The target is a hemerythrin-like domain-containing protein.

Target sequence: MRISNTNSLRPTQGPGDARGKGPAMKDLPETDVPQETGALIDHILTRYHEMHREDLASLVLLADRVERVHADDPEAPTGLAAAIRTLAGEMEDHMMKEEMILFPAMRAGGGPGIEHPIAVMRADHDDHAENIALIRRLTCDLTPPEHACGSWRSLYGGLTTLFDDLGAHIALENNVLFPRFEQA

Starting nanobody, numbered sequentially along its chain: QVQLVESGGGSVQAGGSLRLSCAASGSTSDIAVMGWFRQAPGKEREGVAALYIGFLGTYYADSVKGRFTVSLDNAKNTVYLQMNSLKPEDTALYYCAAETDSSFFLPTPSSYQYWGQGTQVTVSA

The predicted pose of the binder on its target:
């Protein structure tokens, strides 16, 4: 998991991986991730933090609706809205620590001991993976049953996009941004 | 084990400045974060600013960004809050707080174990 974003790894490459990876022949890139730290932080805030908040808010509402409408369906993803709310709460706490404290310190050049809050952020990223695993279990790996209605399919599609985005976001922080501030 | 004593409060007119001090004594080498909180009459105590001692990161509430600055004098075990461009809305009892847990958390009152007695700041229109 460590690597996804070694310097321009991704976030964009060929189509096989939901994270926008690049193609086999050379080129192209999607990696128009900014190289300068302040611009990289701005990119993370607008492309990921803002989008995650919007997506999670929408997905919670849609999950509540799907669970209500399909309450008698044995394949309905019972407990999904609650699991999304848990993920949303943990992500909001995590993003606020970055936005209000860690990223400003990074823009100012970091400082001795910044590896400690970075380690806390890396641990938060592992906790997100546990919440994602639960959601995948509740949804048969985001696979709607053949009889699923359009809202149900949109819910699982939106979760797929969110999880792809979250993976790219975490890789960018873990493999590109944070290493600039960790010693040796 | 950690004791905190605030000073520097007082009355000023809007637009003025004050500098609060928080002197720490006791097991001060264990302090991981020092924060400033305030409580206006009838309101809940709210975080104003914090200084994370290890990496010298800072937190500021939106209502005070650009006007307030925290700083540390490590030789005196003292944290300062420089308050500029004061507004009547800044009137409150100001508390210093400290925590020794190295966990990284947003500054809320429940995150802090040690508290000073408070020093009053009054800003008149």
């Amino acid at each position: 998991m460590r690597i996804s974003n070694t310097n321009s790894l991704r976030p964009t490459q060929g189509p096989g991986d939901a994270r926008g990876k690049g193609p086999a022949m050379k080129d192209l890139p999607e990696t128009d991730v900014p190289q300068e730290t302040g611009a990289l932080i701005d990119h993370i805030l607008t492309r990921y933090h803002e989008m995650h908040r919007e997506d999670l808010a929408s997905l919670v509402l849609l999950a509540d609706r799907v669970e209500r409408v399909h309450a008698d369906d044995p394949e309905a993803p019972t407990g999904l809205a609650a699991a999304i709310r848990t993920l949303a709460g943990e992500m909001e706490d995590h993003m606020m620590k970055e936005e209000m404290i860690l990223f400003p310190a990074m823009r100012a050049g970091g400082g001795p001991g910044i590896e400690h809050p970075i380690a806390v952020m890396r641990a938060d990223h592992d906790d997100h993976a546990e919440n994602i695993a639960l959601i995948r279990r509740l949804t048969c790996d985001l696979t709607p049953p053949e009889h699923a209605c359009g809202s149900w399919r949109s819910l699982y599609g939106g979760l797929t996009t969110l999880f792809d985005d979250l993976g790219a976001h975490i890789a960018l922080e873990n493999n590109v941004l944070f290493p600039r501030f960790e010693q040796a | 084990q950690v004791q905190l004593v605030e000073s520097g409060g007082g009355s000023v007119q809007a637009g003025g400045s004050l500098r609060l001090s928080c002197a720490a004594s006791g097991s001060t080498s264990d302090i991981a974060v020092m924060g400033w909180f305030r409580q206006a009459p009838g309101k809940e105590r709210e975080g104003v600013a914090a200084l994370y001692i290890g990496f010298l990161g800072t937190y500021y509430a939106d209502s005070v960004k650009g006007r307030f600055t925290v700083s540390l004098d490590n030789a005196k075990n003292t944290v300062y809050l420089q308050m500029n461009s004061l507004k009547p809305e800044d009137t409150a009892l100001y508390y210093c707080a400290a925590e020794t847990d190295s966990s990284f958390f947003l500054p809320t009152p429940s995150s802090y174990q040690y508290w000073g007695q408070g020093t009053q700041v009054t800003v008149s229109a």

Nothing here was measured; every structure and every outcome is a computed prediction.

Trial 1 introduced F55Y, which was predicted to weaken binding greatly. In the starting design, the first parent, Phe55 of CDR2 lay against target Ile101, Ala105, Gly113, Ile114 and Pro117. With tyrosine there, the binder could not be placed reliably. Tyrosine adds only a hydroxyl, but burying a hydroxyl without a partner is costly, and this largely nonpolar patch probably offered little compensation.

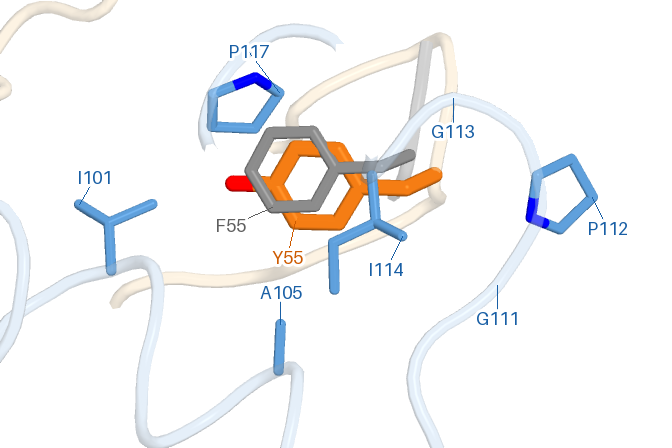
F55Y beside target Ile101, Ala105, Ile114 and Pro117, with the old side chain gray, the new one orange and target residues blue. Throughout, dashed lines are the polar contacts of just the one model drawn; the text goes by what most predictions agree on, which may be fewer bonds.

With the parent as the baseline, L106G in trial 2 sharply lowered predicted affinity. Leu106 in CDR3 had rested on target Met96 and Lys97, whereas the variant had no dependable bound arrangement. Glycine removes the side chain and loosens the backbone, so lost packing and a more flexible loop were both plausible causes.

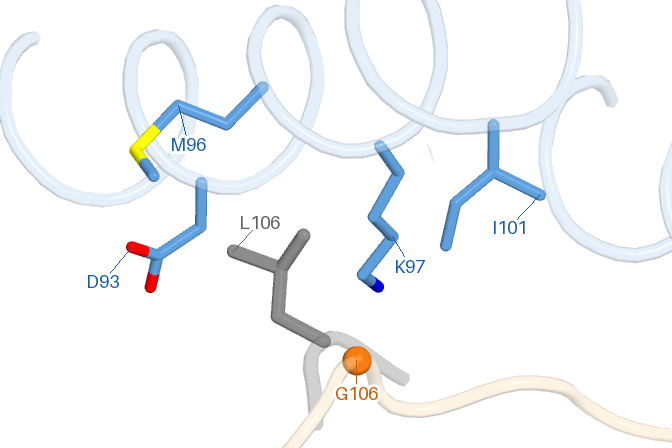
L106G near target Asp93, Met96, Lys97 and Ile101.

Introduced in trial 3, Y52M was a setback for modelled binding. Tyr52 in CDR2 had contacted target Ile101; the binder now shifted, and Met52 met target His116 and Pro117. Binder Phe104 lost target Lys97, Ile101 and Leu102, while binder Phe105 picked up Lys97 and Ile101, and binder Ser103 gained a backbone hydrogen bond to that lysine. Replacing a flat ring with a flexible chain apparently allowed a different, poorer fit.

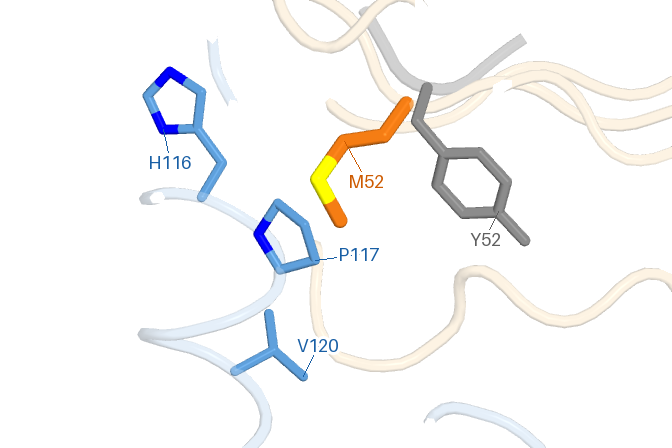
Y52M with target His116, Pro117 and Val120, the parent overlaid on the new pose.

Trial 4 tested F55Q, and relative to the parent, computed binding deteriorated badly. The contacts of binder Phe55 around target Ile114 and Pro117 gave way to an uncertain placement. Both glutamine and tyrosine bring polar groups, which suggested that this position needed a wholly nonpolar side chain.

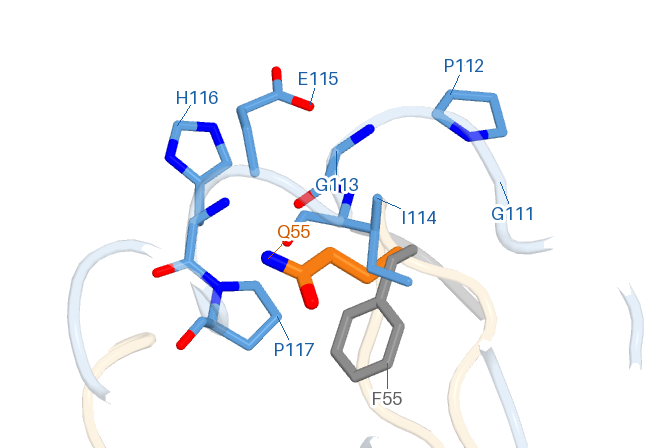
F55Q overlaid on the parent's pose, beside the target stretch from Gly111 to Pro117.

For T100L in trial 5, the direction of predicted binding was upward, and the variant became the parent. Neither threonine nor leucine at this CDR3 position touched the target consistently, so contacts did not explain the gain. Leucine may have helped the loop pack against the rest of the nanobody.

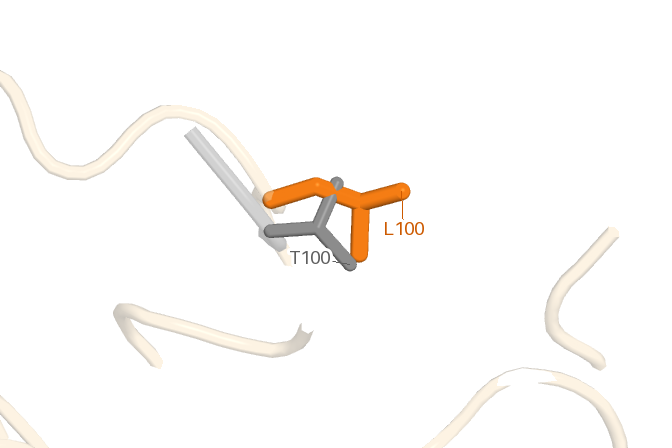
T100L, with no target residue near enough to draw.

With A32G+Y52F+I53T in trial 6, the binder was expected to hold the target far less avidly. Ala32 in CDR1 and Ile53 in CDR2 had made no lasting target contact, while binder Tyr52 had leaned on target Ile101. No convincing complex emerged. The missing hydroxyl or weaker support for the loops could have mattered, but the substitutions could not be separated.

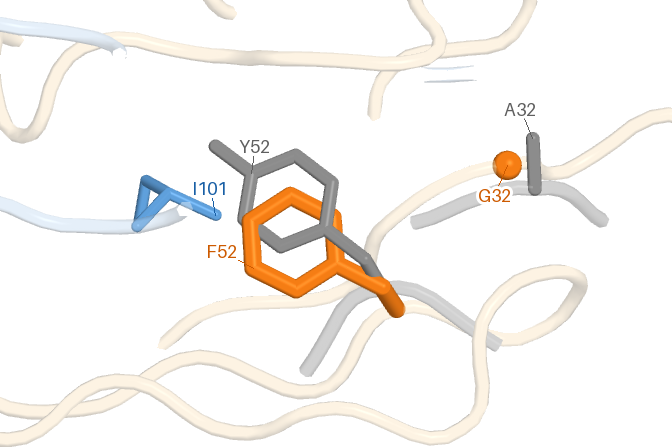
Y52F and A32G, shown with target Ile101.

In trial 7, T58A+Y59I+F105Y was predicted to weaken binding severely. In CDR2, Tyr59 had packed against target Met100 and Ile101, which neighbouring Thr58 only grazed; Phe105 in CDR3 had brushed target Lys97. The variant's position on the target was unresolved. Losing the broad ring of Tyr59 was a reasonable suspect, although none of these changes was tested alone.

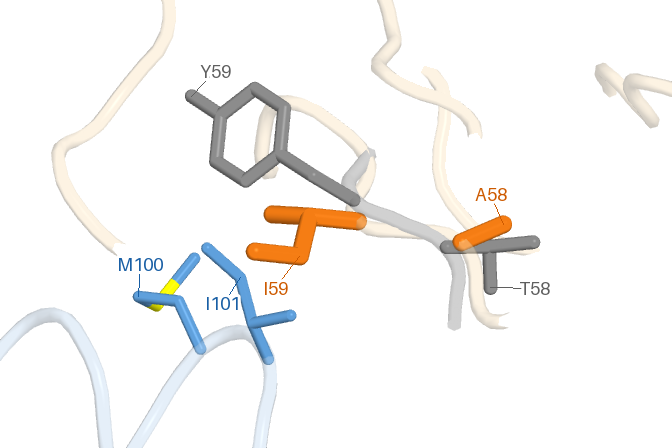
Y59I and T58A overlaid on the parent's pose, with target Met100 and Ile101.

Against the parent, Y112F in trial 8 raised computed affinity substantially, and it was carried forward with T100L. This CDR3 position had no persistent target contact before or after, and a backbone hydrogen bond between binder Phe104 and target Lys97 actually disappeared. The contacts therefore left the gain unexplained. Removing the hydroxyl perhaps let the ring settle better within the binder.

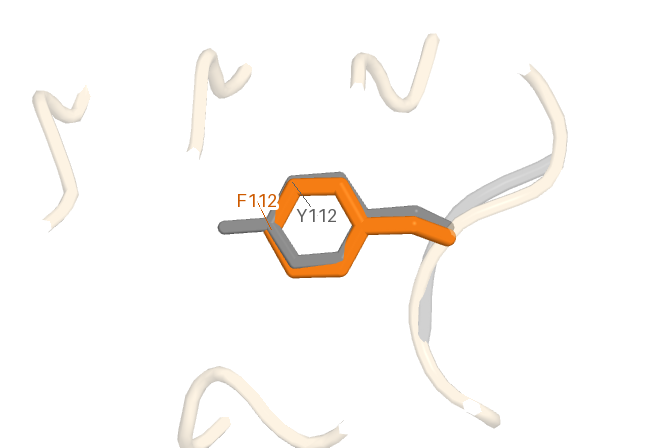
Y112F, with no target residue within drawing distance.

Introduced together in trial 9, F55Y+F104L+F105Y was a major setback for predicted binding. Phe104 in CDR3 had nestled among target Lys97, Ile101, Leu102, Pro117, Val120 and Met121, but Leu104 held none of them. Binder Tyr55 kept most of the old patch, trading target Ile101 for Gly111 and a main-chain hydrogen bond with Pro112. Binder Tyr105 remained peripheral.

Elsewhere, binder Ser102 gained target His116, but binder Tyr59 and Leu106 lost target Ile101 and Met96, respectively. Leucine was probably too small to replace the Phe104 ring, though F55Y had already been damaging alone.

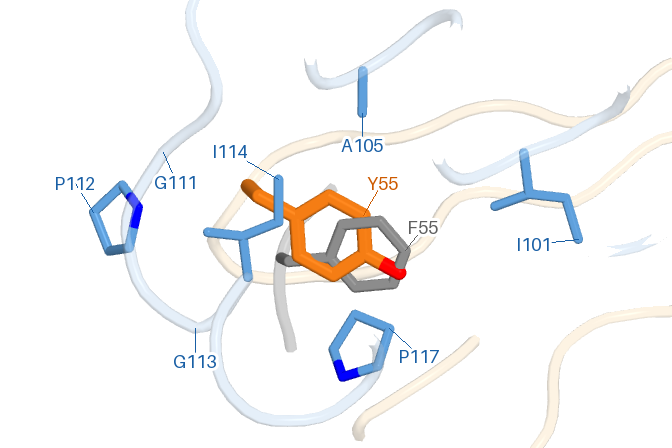
F55Y among target Ile101, Ala105, Gly111, Pro112, Ile114 and Pro117.

Trial 10 tested Y59R, and modelled binding deteriorated steeply. Binder Tyr59 had covered target Met100 and Ile101; with arginine, no trustworthy placement was found. A flexible, charged side chain was presumably a poor partner for these hydrophobic residues. Since the earlier isoleucine variant also fared badly, albeit with other changes, ring shape may have mattered too.

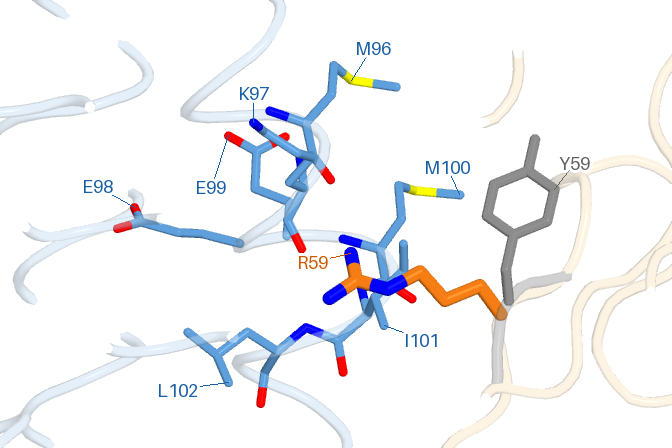
Y59R overlaid on the parent's pose, beside target residues Met96 to Leu102.

For F55Y+T58A+L106E in trial 11, predicted binding moved sharply downward. In the parent, Phe55 had occupied its nonpolar patch, Thr58 had skimmed target Met100 and Ile101, and Leu106 had contacted target Asp93, Met96 and Lys97. The variant lacked a well-defined binding mode. Glutamate might pair with the lysine, but would also face an acid and a methionine. Its own effect remained unknown because the unfavorable F55Y came with it.

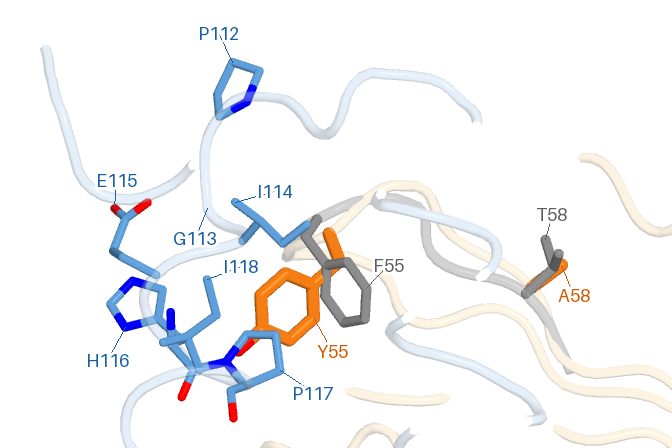
F55Y and T58A overlaid on the parent's pose, with target residues Pro112 to Ile118.

With P109E in trial 12, the binder was expected to bind much less avidly. Neither residue at this CDR3 position engaged the target steadily, so direct contacts gave no explanation. Proline restricts the backbone, and its loss may have disturbed the loop that presents Phe104 and Leu106.

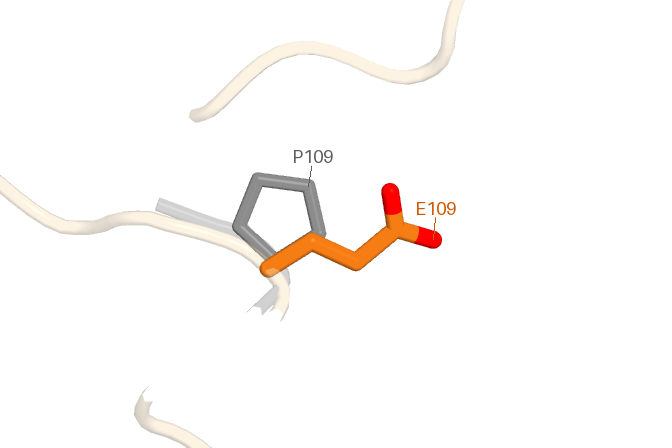
P109E with the parent overlaid on the new pose and no target residue close enough to show.

In trial 13, F104Q was predicted to weaken binding markedly. Binder Phe104 had bridged the target's helical segments around Ile101 and Val120, whereas glutamine made no stable contact. Binder Phe55 exchanged target Ile101 for Gly111 and a main-chain hydrogen bond with Pro112. Binder Phe105 gained target Lys97, and binder Leu106 lost target Met96. These new contacts apparently could not repay the loss of a large hydrophobic anchor.

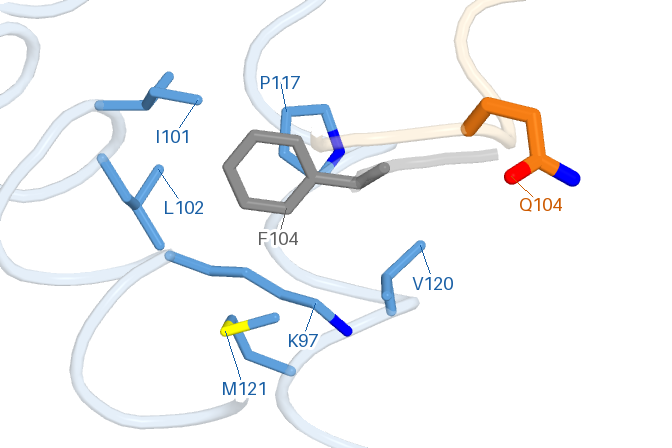
F104Q among target Lys97, Ile101, Leu102, Pro117, Val120 and Met121.

Compared with the parent, F104Y in trial 14 greatly lowered modelled affinity. Of the target residues the phenylalanine had reached, tyrosine kept only Pro117, and it added His116. Binder Phe55 and Phe105 made the same gains as in trial 13, while binder Tyr59 lost target Ile101 and binder Leu106 lost target Lys97. Aromaticity alone seemed insufficient: the hydroxyl was probably too polar or too bulky for the site.

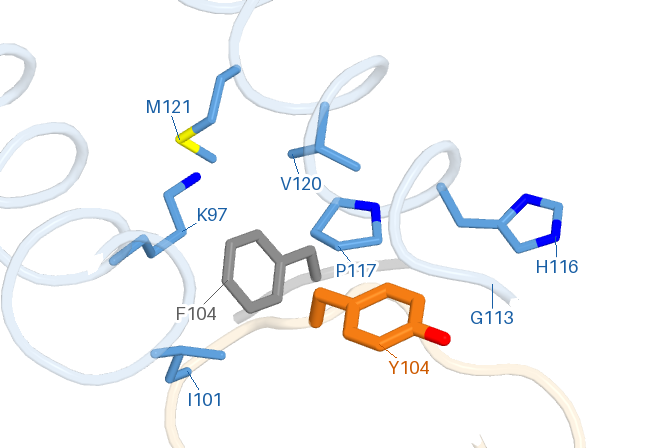
F104Y with target Lys97, Ile101, His116, Pro117, Val120 and Met121.

Introduced in trial 15, L56G+F105R+S111N was an improvement for predicted binding, and this variant became the parent. Position 56 in CDR2 and position 111 in CDR3 had no regular target contact before or after. Binder Phe105 had lightly touched target Lys97 and Ile101, and Arg105 brushed only the lysine; binder Phe104 lost target Leu102. The contacts did not account for the gain, and no single substitution could be credited. Removing exposed hydrophobic side chains was one possible benefit.

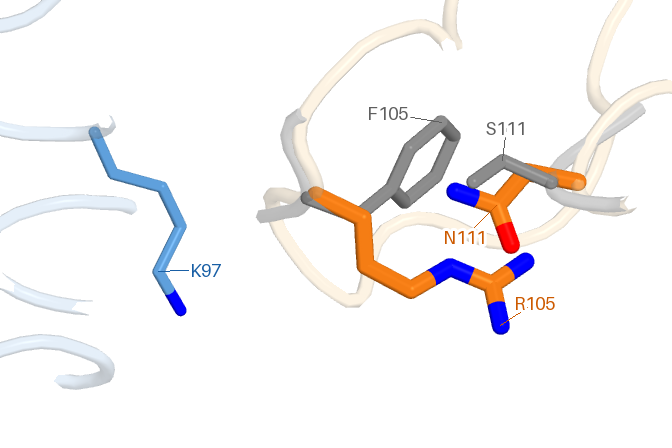
F105R and S111N, shown with target Lys97.

Trial 16 tested G54V+S102W+F104V; computed binding deteriorated heavily, and the parent was retained. Gly54 in CDR2 had grazed target Pro112 and Gly113, whereas valine met target His116. Binder Ser102 had made a backbone hydrogen bond to that histidine, which tryptophan replaced with packing on target His116 and Pro117. Binder Val104 kept target Ile101, Pro117 and Val120 but lost Lys97 and Met121, while binder Leu106 gained Ile101. Valine probably underfilled the phenylalanine's site, although its companions may have shared the blame.

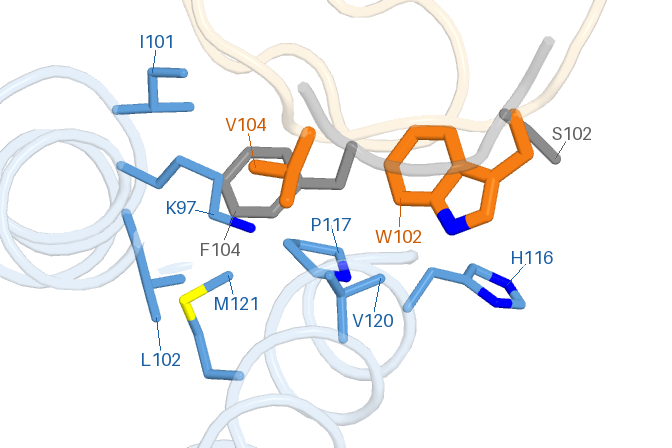
F104V and S102W with target Lys97, Ile101, His116, Pro117, Val120 and Met121.

The best design overall came from trial 15 and carried L56G+T100L+F105R+S111N+Y112F. It was predicted to bind far better than the starting nanobody, with a confidently modelled interface.

Final sequence: QVQLVESGGGSVQAGGSLRLSCAASGSTSDIAVMGWFRQAPGKEREGVAALYIGFGGTYYADSVKGRFTVSLDNAKNTVYLQMNSLKPEDTALYYCAAELDSSFRLPTPSNFQYWGQGTQVTVSA

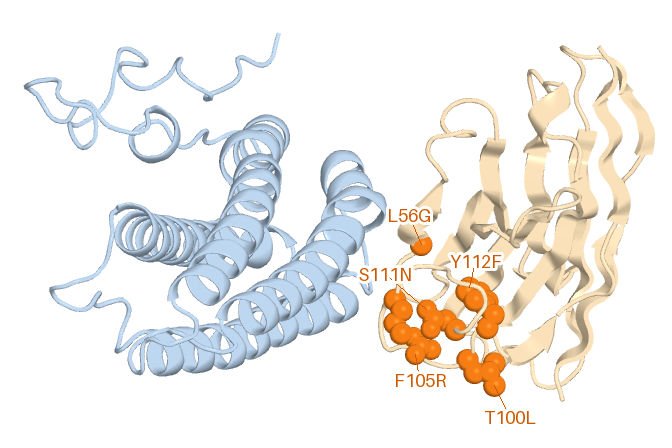
The final complex, with the target pale blue, the binder pale orange and side chains that differ from the start as orange spheres.

For this target, the predictions favored a mostly hydrophobic binding face built on two phenylalanines. Binder Phe104 spanned target Lys97, Ile101, Pro117, Val120 and Met121, and binder Phe55 covered target Ala105, Gly113, Ile114 and Pro117. Around them, the preferred binder residues were aromatic Tyr52 on target Ile101, aromatic Tyr59 on target Met100 and Ile101, and aliphatic Leu106 on target Met96 and Lys97. Binder Ser102 added a backbone hydrogen bond to target His116.

The predictions argued against polar groups at binder positions 55 and 104, even a single hydroxyl, and every variant with a smaller side chain at 104 fared poorly. They also disfavored methionine at 52, arginine at 59, glycine at 106 and glutamate in place of Pro109. What they favored was keeping the central contact residues and changing loop positions at or beyond the edge of the interface: Leu100, Phe112 and, as a group, Gly56, Arg105 and Asn111.